# Editing a nanobody against a NifU family protein

Target, a NifU family protein: MDEVSVAAAVEELRRPLRADGADLVLVRADPRTALVELRLELDGVGCAECILPPERLAEVVADVLRRGIPQEFELVLHDPRIPPA

Starting nanobody, numbered sequentially along its chain: QVQLVESGGGSVQAGGSLRLSCAASGSISSFNAMAWFRQAPGKGREGVAVIFEGTTYADAVKGRFTISQDNAKNTLYLQMNSLKPEDTAMYYCAASHILLSPRQIFDPDFYQYWGQGTQVTVSS

Modelled complex:
């Protein structure tokens, strides 16, 4: 996978998130393992539940990344709304 | 390369019905939201009806308008019943693949694909 394509796809998701006071951070993109690791930031959000539930958000994030990244990759999304195991 | 083309607009008397269609040149199943917006002269675009996780309607049209889609025909529809003069506007089909919040469904800034619009005029 291509790091430029990853950055562009992530930036596309940041715009709607920032509009609600959230953000999306690219923790790492590892082309050797085909890993894209992201973290959802909710510090500025007045209503965290106004954003899609974690399962649905993860599906949208994955779909957007797959449109913008032509190669296969594994996605890890850290959503602070999901309690630690 | 996705193009959206609206049709079905026209003039109708108050109380009448119209059905708008929005044909897509690509698969509409690739969008996580499809919507109808409208714009009256001198006003901004306002949301009318959206398919996003389910259907949502603006209060002004609830119970009178029905949004639906036919994935086999790549077409979005708006059935408009009991039309009122205040429904007069240019109606636009829109699509998004980046909606992340129900609060965004009626904000035109979050839709990437737009049709050219079809005029609806409702006379008293």
């Amino acid at each position: 996978m291509d790091e430029v394509s990853v950055a562009a796809a992530v930036e596309e998701l940041r715009r709607p998130l920032r509009a609600d006071g959230a953000d999306l951070v690219l923790v790492r993109a590892d082309p050797r393992t085909a890993l894209v690791e992201l973290r959802l930031e909710l510090d500025g959000v007045g209503c965290a539940e106004c954003i899609l539930p974690p399962e649905r958000l993860a599906e949208v994030v994955a779909d957007v990344l797959r449109r913008g990244i032509p190669q296969e990759f594994e996605l890890v999304l850290h959503d602070p709304r999901i309690p630690p195991a | 390369q996705v193009q959206l083309v609206e049709s079905g607009g026209g003039s109708v008397q108050a109380g009448g019905s119209l059905r708008l269609s929005c044909a897509a040149s690509g698969s509409i199943s690739s969008f996580n939201a499809m919507a109808w917006f409208r714009q009256a002269p001198g006003k901004g675009r306002e949301g009318v009806a959206v398919i996003f996780e389910g259907t949502t309607y603006a209060d002004a049209v609830k119970g009178r308008f029905t949004i639906s889609q036919d994935n086999a025909k790549n077409t979005l529809y708006l059935q408009m019943n009991s039309l009122k003069p205040e429904d007069t506007a240019m109606y636009y089909c829109a699509a998004s693949h980046i909606l992340l919040s129900p609060r965004q469904i009626f904000d035109p800034d979050f839709y990437q694909y737009w049709g050219q619009g079809t005029q609806v005029t409702v006379s008293s």

Every structure here is a computed model of target and binder, and every outcome is a prediction drawn from such models rather than a measurement.

## 1. Position 102

What happens when the binder's Pro102, in CDR3, is changed to Lys? The variant is a far better predicted binder. The starting design has no reliable placement on the target, whereas Lys102 rests against the target's Cys50 and forms a backbone-to-backbone hydrogen bond with it. Proline lacks an amide hydrogen and restricts the backbone, so removing it may let the loop make this pairing. The variant becomes the incumbent, the design to beat.

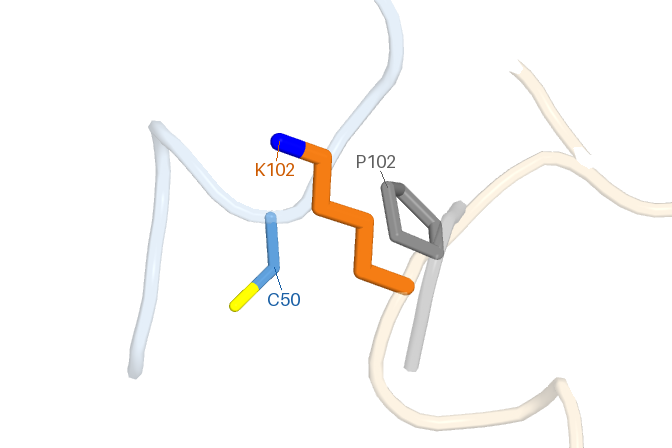
Pro102 to Lys beside Cys50, with the old side chain in gray, the new one in orange and target residues in blue. The close-ups each come from a single predicted structure, whose polar contacts are dashed; the discussion ignores those that don't recur across predictions.

## 2. Position 52

How does the binder respond to Phe52 to Arg, in CDR2? The modelled interface deteriorates sharply. The phenylalanine lies against the target's Leu52, and with arginine the binder no longer docks convincingly. A charged group is probably a poor substitute for an aromatic ring beside this hydrophobic residue. Phe52 stays.

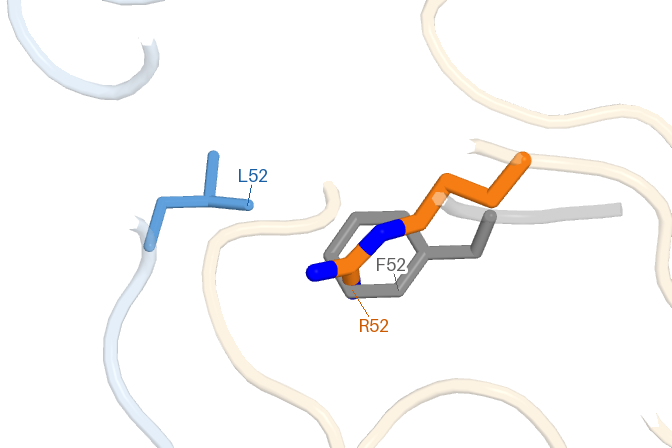
Phe52 to Arg, with the target's Leu52.

## 3. Positions 101 and 103

What about Ser101 to Gly together with Arg103 to Asp, both in CDR3? The pair is predicted to be severely deleterious, and the binder's position becomes uncertain. In the incumbent, Ser101 hydrogen-bonds to the target's Asp20, while Arg103 lies along Asp20 and Cys50. Glycine removes the hydroxyl, and aspartate would bring negative charge toward an acid. Either could be responsible, and neither is kept.

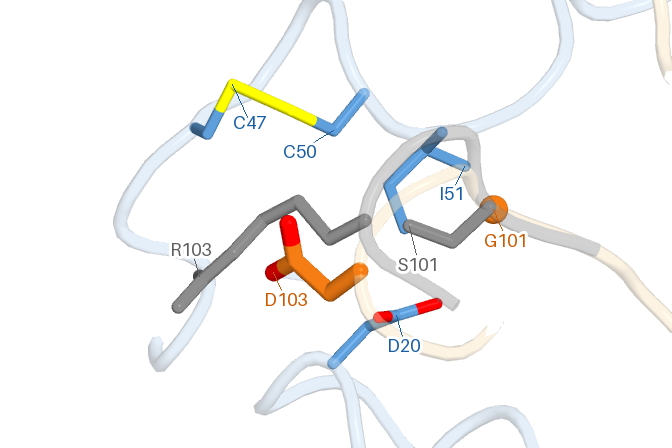
Ser101 to Gly and Arg103 to Asp, with the target's Asp20, Cys47, Cys50 and Ile51.

## 4. Position 101

Suppose the only edit is Ser101 to Ala? This is a poorer predicted binder. Alanine touches the target's Ile51 but cannot make serine's hydrogen bond to Asp20. Elsewhere, the binder's Gln112 gains a hydrogen bond to the target's Glu12, and its Ile98 leaves the target's Val64. Since the edit removes just a hydroxyl, the bond to Asp20 appears to be worth more than the new nonpolar contact. The incumbent keeps Ser101.

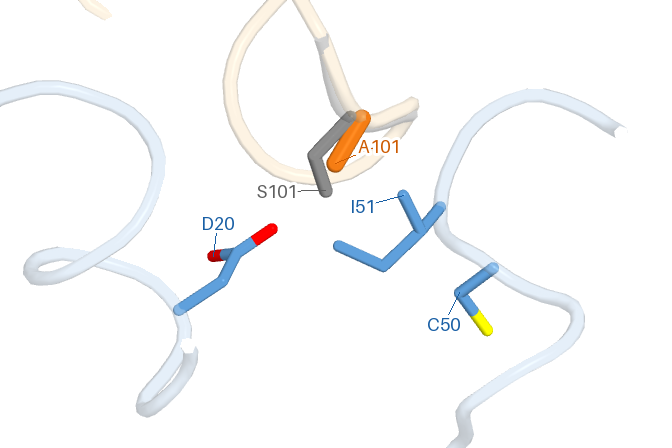
Ser101 to Ala, with the target's Asp20, Cys50 and Ile51.

## 5. Position 102

What does Lys102 to Thr do? It is predicted to be neutral. Threonine gives up lysine's snug contact with the target's Cys50 but preserves the backbone hydrogen bond. This suggests that the earlier gain came from the backbone freed of proline, more than from lysine's length or charge. With no clear advantage to switching, Lys102 remains.

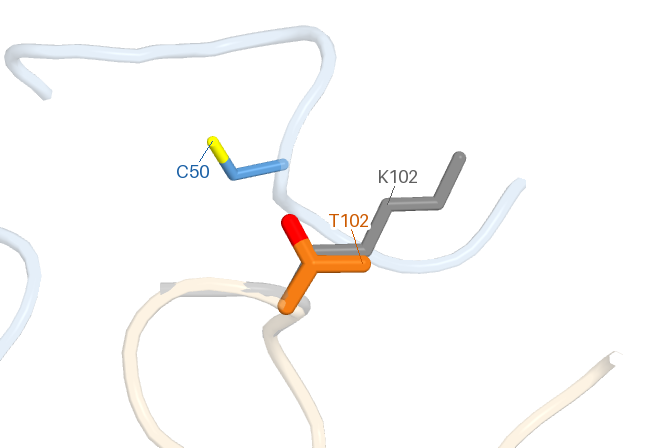
Lys102 to Thr, with the target's Cys50.

## 6. Position 103

How does Arg103 to Lys compare? The modelled interface holds about steady. Lysine sits against the target's Asp20 and Cys50 as arginine does, although the binder's Leu100 slips away from the target's Leu57. Both side chains are long and positive, which plausibly suits a spot beside an aspartate. The incumbent retains Arg103.

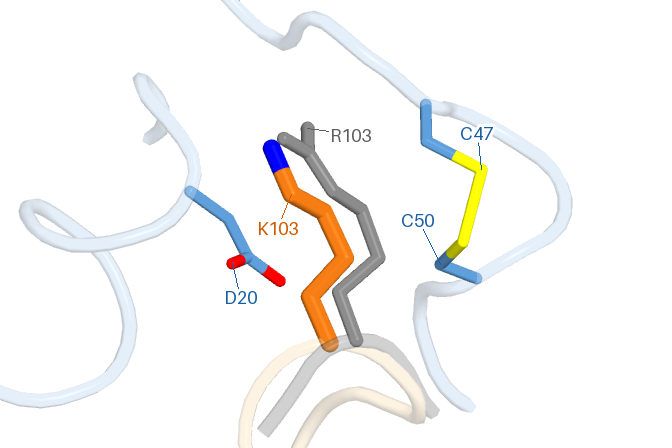
Arg103 to Lys, with the target's Asp20, Cys47 and Cys50.

## 7. Positions 100 and 108

What follows from Leu100 to Pro with Pro108 to Ala, both in CDR3? Together they are predicted to be harmless, though no improvement. Pro100 keeps leucine's contacts with the target's Pro16 and Leu17 and its backbone hydrogen bond to Leu52, but falls short of Leu57 and Val60. Position 108 makes no lasting contact as either residue.

The binder's Ser101 now meets the target's Cys50 and Ile51, and its Arg103 meets Cys47, while its Glu53 leaves the target's Arg56. Gains and losses may roughly cancel. The incumbent is unchanged.

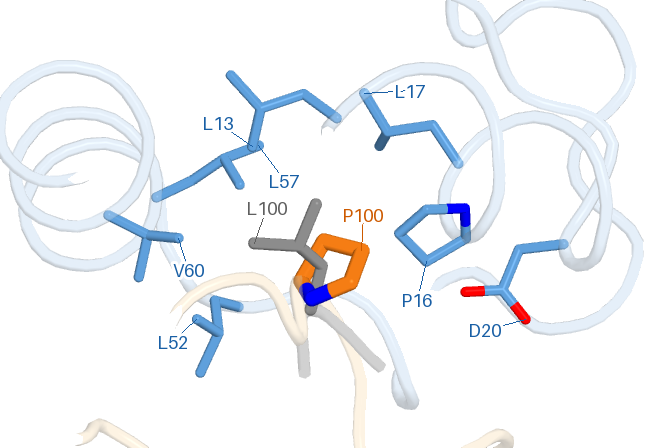
Leu100 to Pro, with target residues including Pro16, Leu17, Leu52, Leu57 and Val60.

## 8. Positions 98, 100 and 104

What comes of combining Ile98 to Leu, Leu100 to Ile and Gln104 to Asp in CDR3? The result is a better predicted binder. Leu98 stays against the target's Glu12 and Val64 but loses Pro16. Ile100 keeps the target's Pro16, Leu17 and Leu57 and the backbone bond to Leu52, but loses Val60. Asp104 gives up glutamine's hydrogen bonds to the target's Pro16 backbone and Asp20, and puts a like charge near Asp20.

These contacts do not explain the gain, and no single edit can be credited. All three pass into the new incumbent.

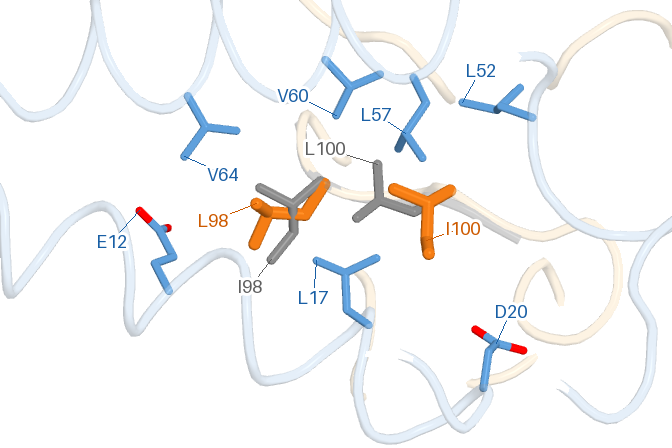
Ile98 to Leu and Leu100 to Ile, with target residues including Glu12, Leu17, Leu52, Leu57, Val60 and Val64.

## 9. Positions 30, 97 and 101

How does the binder fare with Ser30 to Glu in CDR1, plus His97 to Thr and Ser101 to Phe in CDR3? It is a much poorer predicted binder, with no dependable docking. In the incumbent, Ser30 grazes the target's Arg67, His97 leans on that arginine, and Ser101 bonds to Asp20. Phenylalanine cannot supply that bond and may be too bulky, though the other edits could also contribute. All three are dropped.

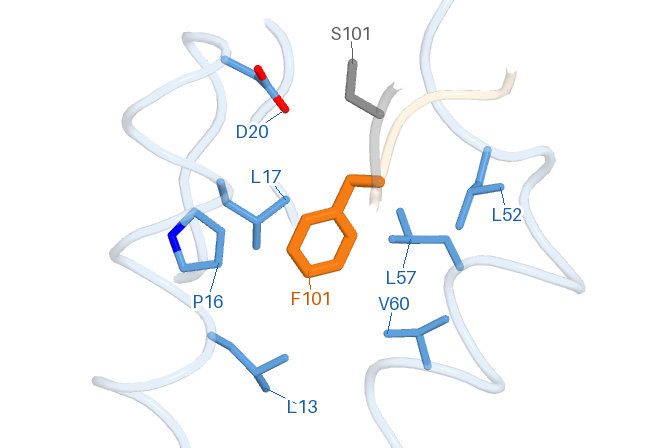
Ser101 to Phe, with target residues including Pro16, Leu17, Asp20 and Leu52.

## 10. Positions 98 and 101

And if Leu98 returns to Ile while Ser101 goes to Tyr? The combination is predicted to be very harmful, leaving the complex poorly defined. Leu98 had contacted the target's Glu12 and Val64, but so did isoleucine in earlier designs, which makes Tyr101 the likelier cause. Its hydroxyl sits at the far end of a large ring, probably out of place for serine's bond to the target's Asp20. The incumbent stands.

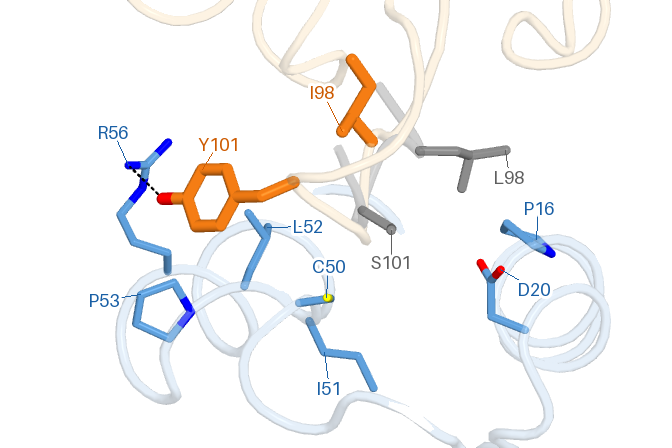
Leu98 to Ile and Ser101 to Tyr, with target residues including Pro16, Asp20, Cys50 and Ile51.

## 11. Position 98

What is the effect of Leu98 to Tyr alone? The modelled interface deteriorates. Tyrosine stays by the target's Glu12 but trades Val64 for Pro16. The binder's His97 gains a hydrogen bond to the target's Arg67, and its Ile100 gains contact with Leu52, yet these do not compensate. A branched aliphatic side chain may fit this helical surface better than a large ring, so Leu98 is retained.

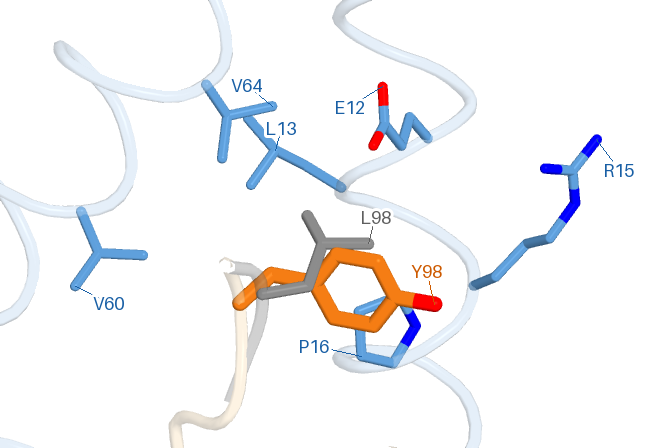
Leu98 to Tyr, with target residues including Glu12, Pro16 and Val64.

## 12. Positions 100, 101 and 110

Where do Ile100 to Val, Ser101 to Ile and Phe110 to Val, all in CDR3, lead? They are predicted to be strongly deleterious, and no trustworthy arrangement emerges. Valine would shorten the side chain that reaches the target's Pro16, Leu17 and Leu57 from position 100, and remove the ring that covers Pro16 and Ala19 from position 110. Ile101 has no hydroxyl for the target's Asp20. The blame cannot be divided, and none of these edits is carried forward.

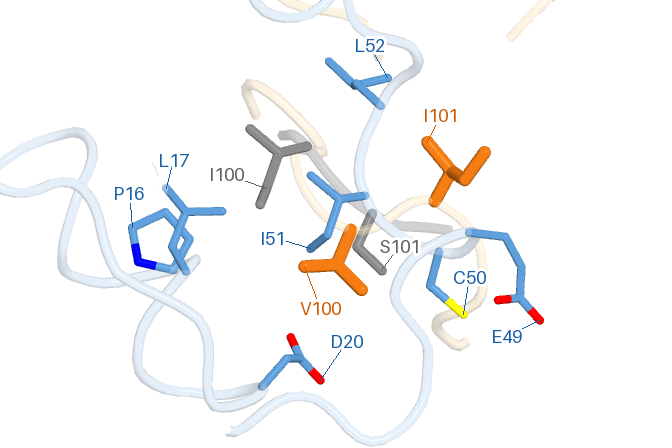
Ile100 to Val and Ser101 to Ile, with target residues including Pro16, Leu17, Asp20 and Leu52.

## 13. Position 100

What does Ile100 to Pro do by itself? The variant is a far poorer predicted binder and has no settled place on the target. Ile100 had nestled against the target's Pro16, Leu17 and Leu57, with a backbone bond to Leu52.

Proline was tolerated here in variant 7, so it is not simply forbidden. That design differed at positions 98, 104 and 108, and the loop's ability to accommodate a rigid residue may depend on them. Ile100 stays.

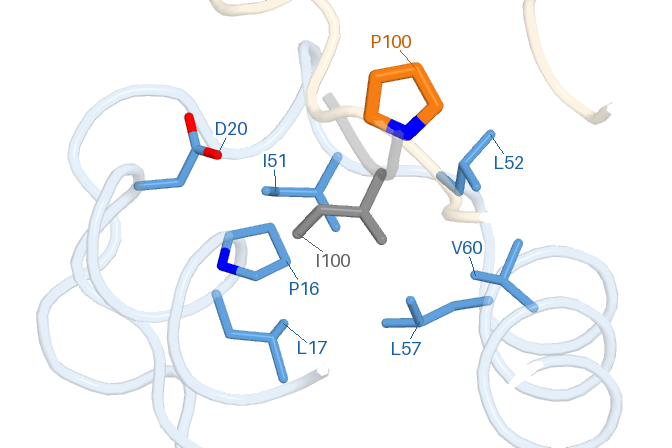
Ile100 to Pro, laid onto the earlier design's pose, with target residues including Pro16, Leu17, Leu52 and Leu57.

## 14. Positions 96 and 104

What happens with Ser96 to Thr and Asp104 back to Gln, both in CDR3? The modelled interface improves. Gln104 removes the like charge near the target's Asp20, rests on Pro16 and hydrogen-bonds to its backbone. Position 96 has no persistent target contact before or after.

The binder's Asn32 gains a hydrogen bond to the target's Arg56 and contact with Val60, and its His97 bonds to Arg67. Meanwhile Leu98 leaves the target's Val64, and Ile100 loses both Leu17 and the backbone bond to Leu52. Relieving repulsion is a plausible reason for the gain, but an indirect effect of Thr96 cannot be excluded. Both edits enter the incumbent.

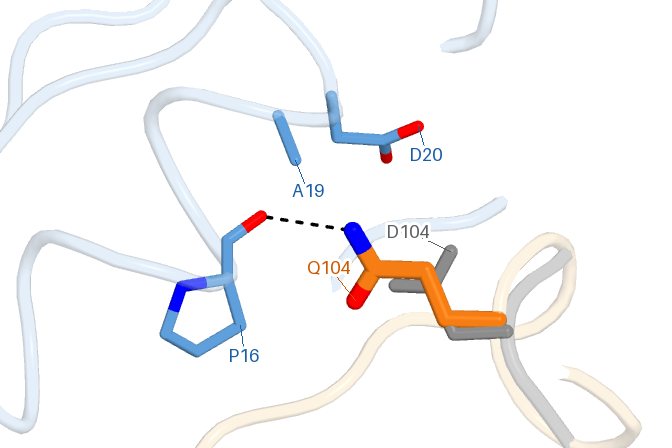
Asp104 to Gln, with the target's Pro16, Ala19 and Asp20.

## 15. Positions 102 and 103

How about Lys102 to Arg with Arg103 to Gly? The modelled interface deteriorates greatly, and the docking becomes unreliable. In the incumbent, Lys102 pairs backbones with the target's Cys50, while Arg103 forms a salt bridge with Asp20 and lies against Cys47 and Cys50. Since position 102 tolerated threonine, stripping the side chain from 103 seems the likelier cause, although the edits are not tested separately. Neither is adopted.

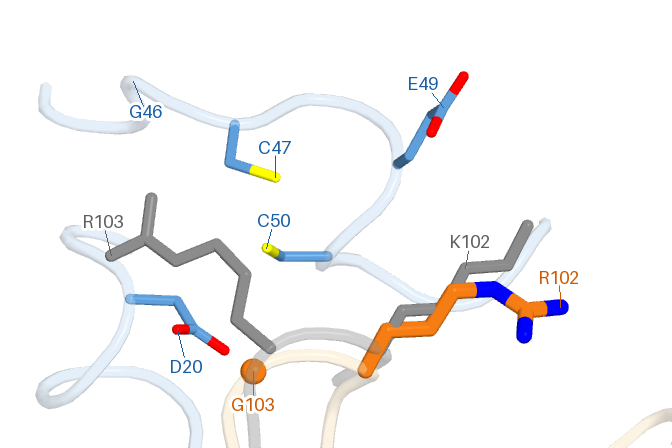
Lys102 to Arg and Arg103 to Gly, with target residues including Asp20, Cys47 and Cys50.

## 16. Positions 30, 101 and 110

What results from Ser30 to Thr, Ser101 to Tyr and Phe110 to Glu? The set is predicted to be highly harmful, with no well-defined complex. The incumbent's Ser30 hydrogen-bonds to the target's Arg67, and threonine could in principle do likewise. The other edits look more disruptive: tyrosine may crowd the spot where Ser101 meets the target's Asp20, Cys50 and Ile51, and glutamate replaces a ring that covers Arg15, Pro16 and Ala19. The incumbent is kept.

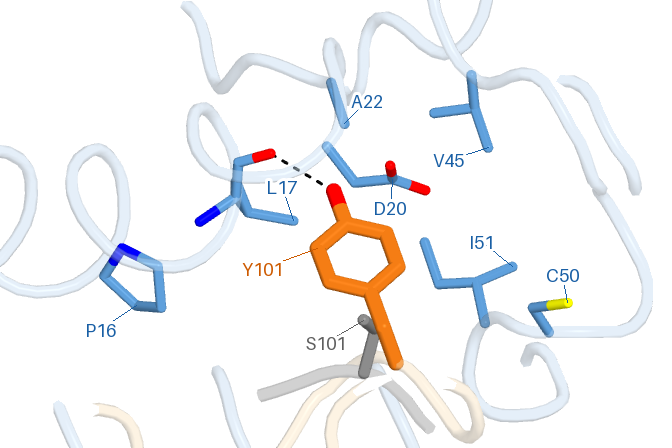
Ser101 to Tyr, with target residues including Asp20, Cys50 and Ile51.

## 17. Positions 31, 52 and 103

What do Phe31 to Ile in CDR1, Phe52 to Leu in CDR2 and Arg103 to Tyr in CDR3 produce? They give a much poorer predicted binder that cannot be placed with confidence. Phe31 had no consistent target contact, though it could support its own loop. Leucine would offer the target's Leu52 less surface than phenylalanine, and Tyr103 cannot form arginine's salt bridge with the target's Asp20. Any of these may contribute, and none is kept.

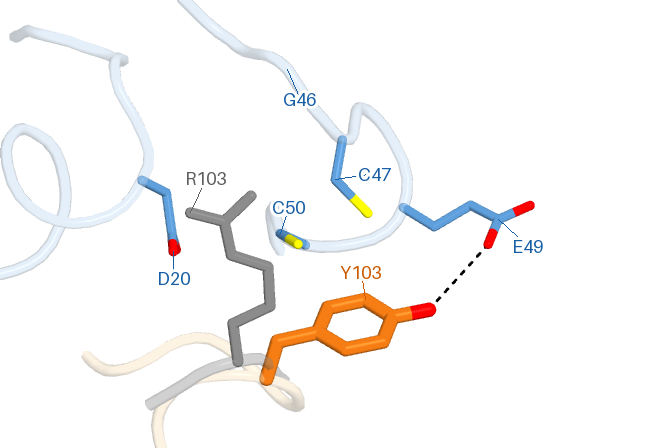
Arg103 to Tyr, with target residues including Asp20, Cys47 and Cys50.

## What this target wants from a binder

The best design is variant 14: QVQLVESGGGSVQAGGSLRLSCAASGSISSFNAMAWFRQAPGKGREGVAVIFEGTTYADAVKGRFTISQDNAKNTLYLQMNSLKPEDTAMYYCAATHLLISKRQIFDPDFYQYWGQGTQVTVSS

It carries Ser96 to Thr, Ile98 to Leu, Leu100 to Ile and Pro102 to Lys. It is a far better predicted binder than the start, and its interface is modelled with confidence.

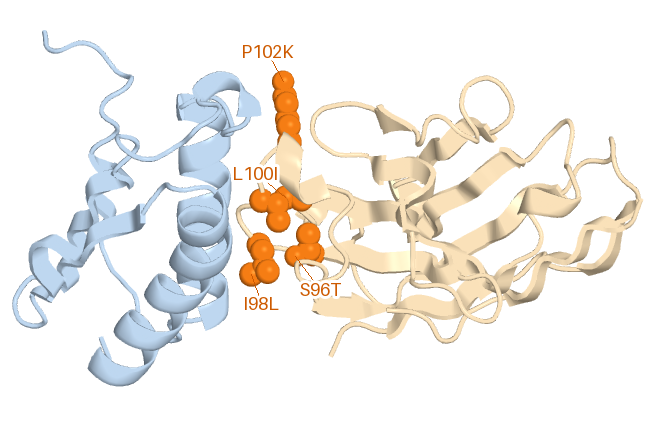
The whole final complex, with the target in pale blue, the binder in pale orange and side chains that differ from the start as orange spheres.

The predictions favor a CDR3 that meets the target's Asp20 and Cys50 precisely. Position 101 wants serine's small hydrogen-bonding side chain, and every variant replacing it fares worse. Position 102 wants a backbone able to pair with Cys50, as with lysine or threonine. Position 103 suits a long positive side chain, and 104 suits a neutral glutamine that bonds to the backbone of the target's Pro16.

They also favor nonpolar cover, with aliphatic residues at binder positions 98 to 100. Leu99, never edited, lies against the target's Leu13, Leu17, Leu57 and Val60. The binder's Phe110 covers the target's Arg15, Pro16 and Ala19, and its Phe52 meets the target's Leu52. Polar contacts complete the model: the binder's Ser30 and His97 bond to the target's Arg67, Asn32 and Glu53 to Arg56, and Gln112 to Glu12.

The predictions argue against proline at binder position 102, arginine at 52, tyrosine at 98 and, depending on the surrounding loop, proline at 100. With less certainty, because these edits came in combinations, they also discourage bulk at 101, loss of the positive charge at 103, loss of the ring at 110, and acidic side chains near the target's Asp20.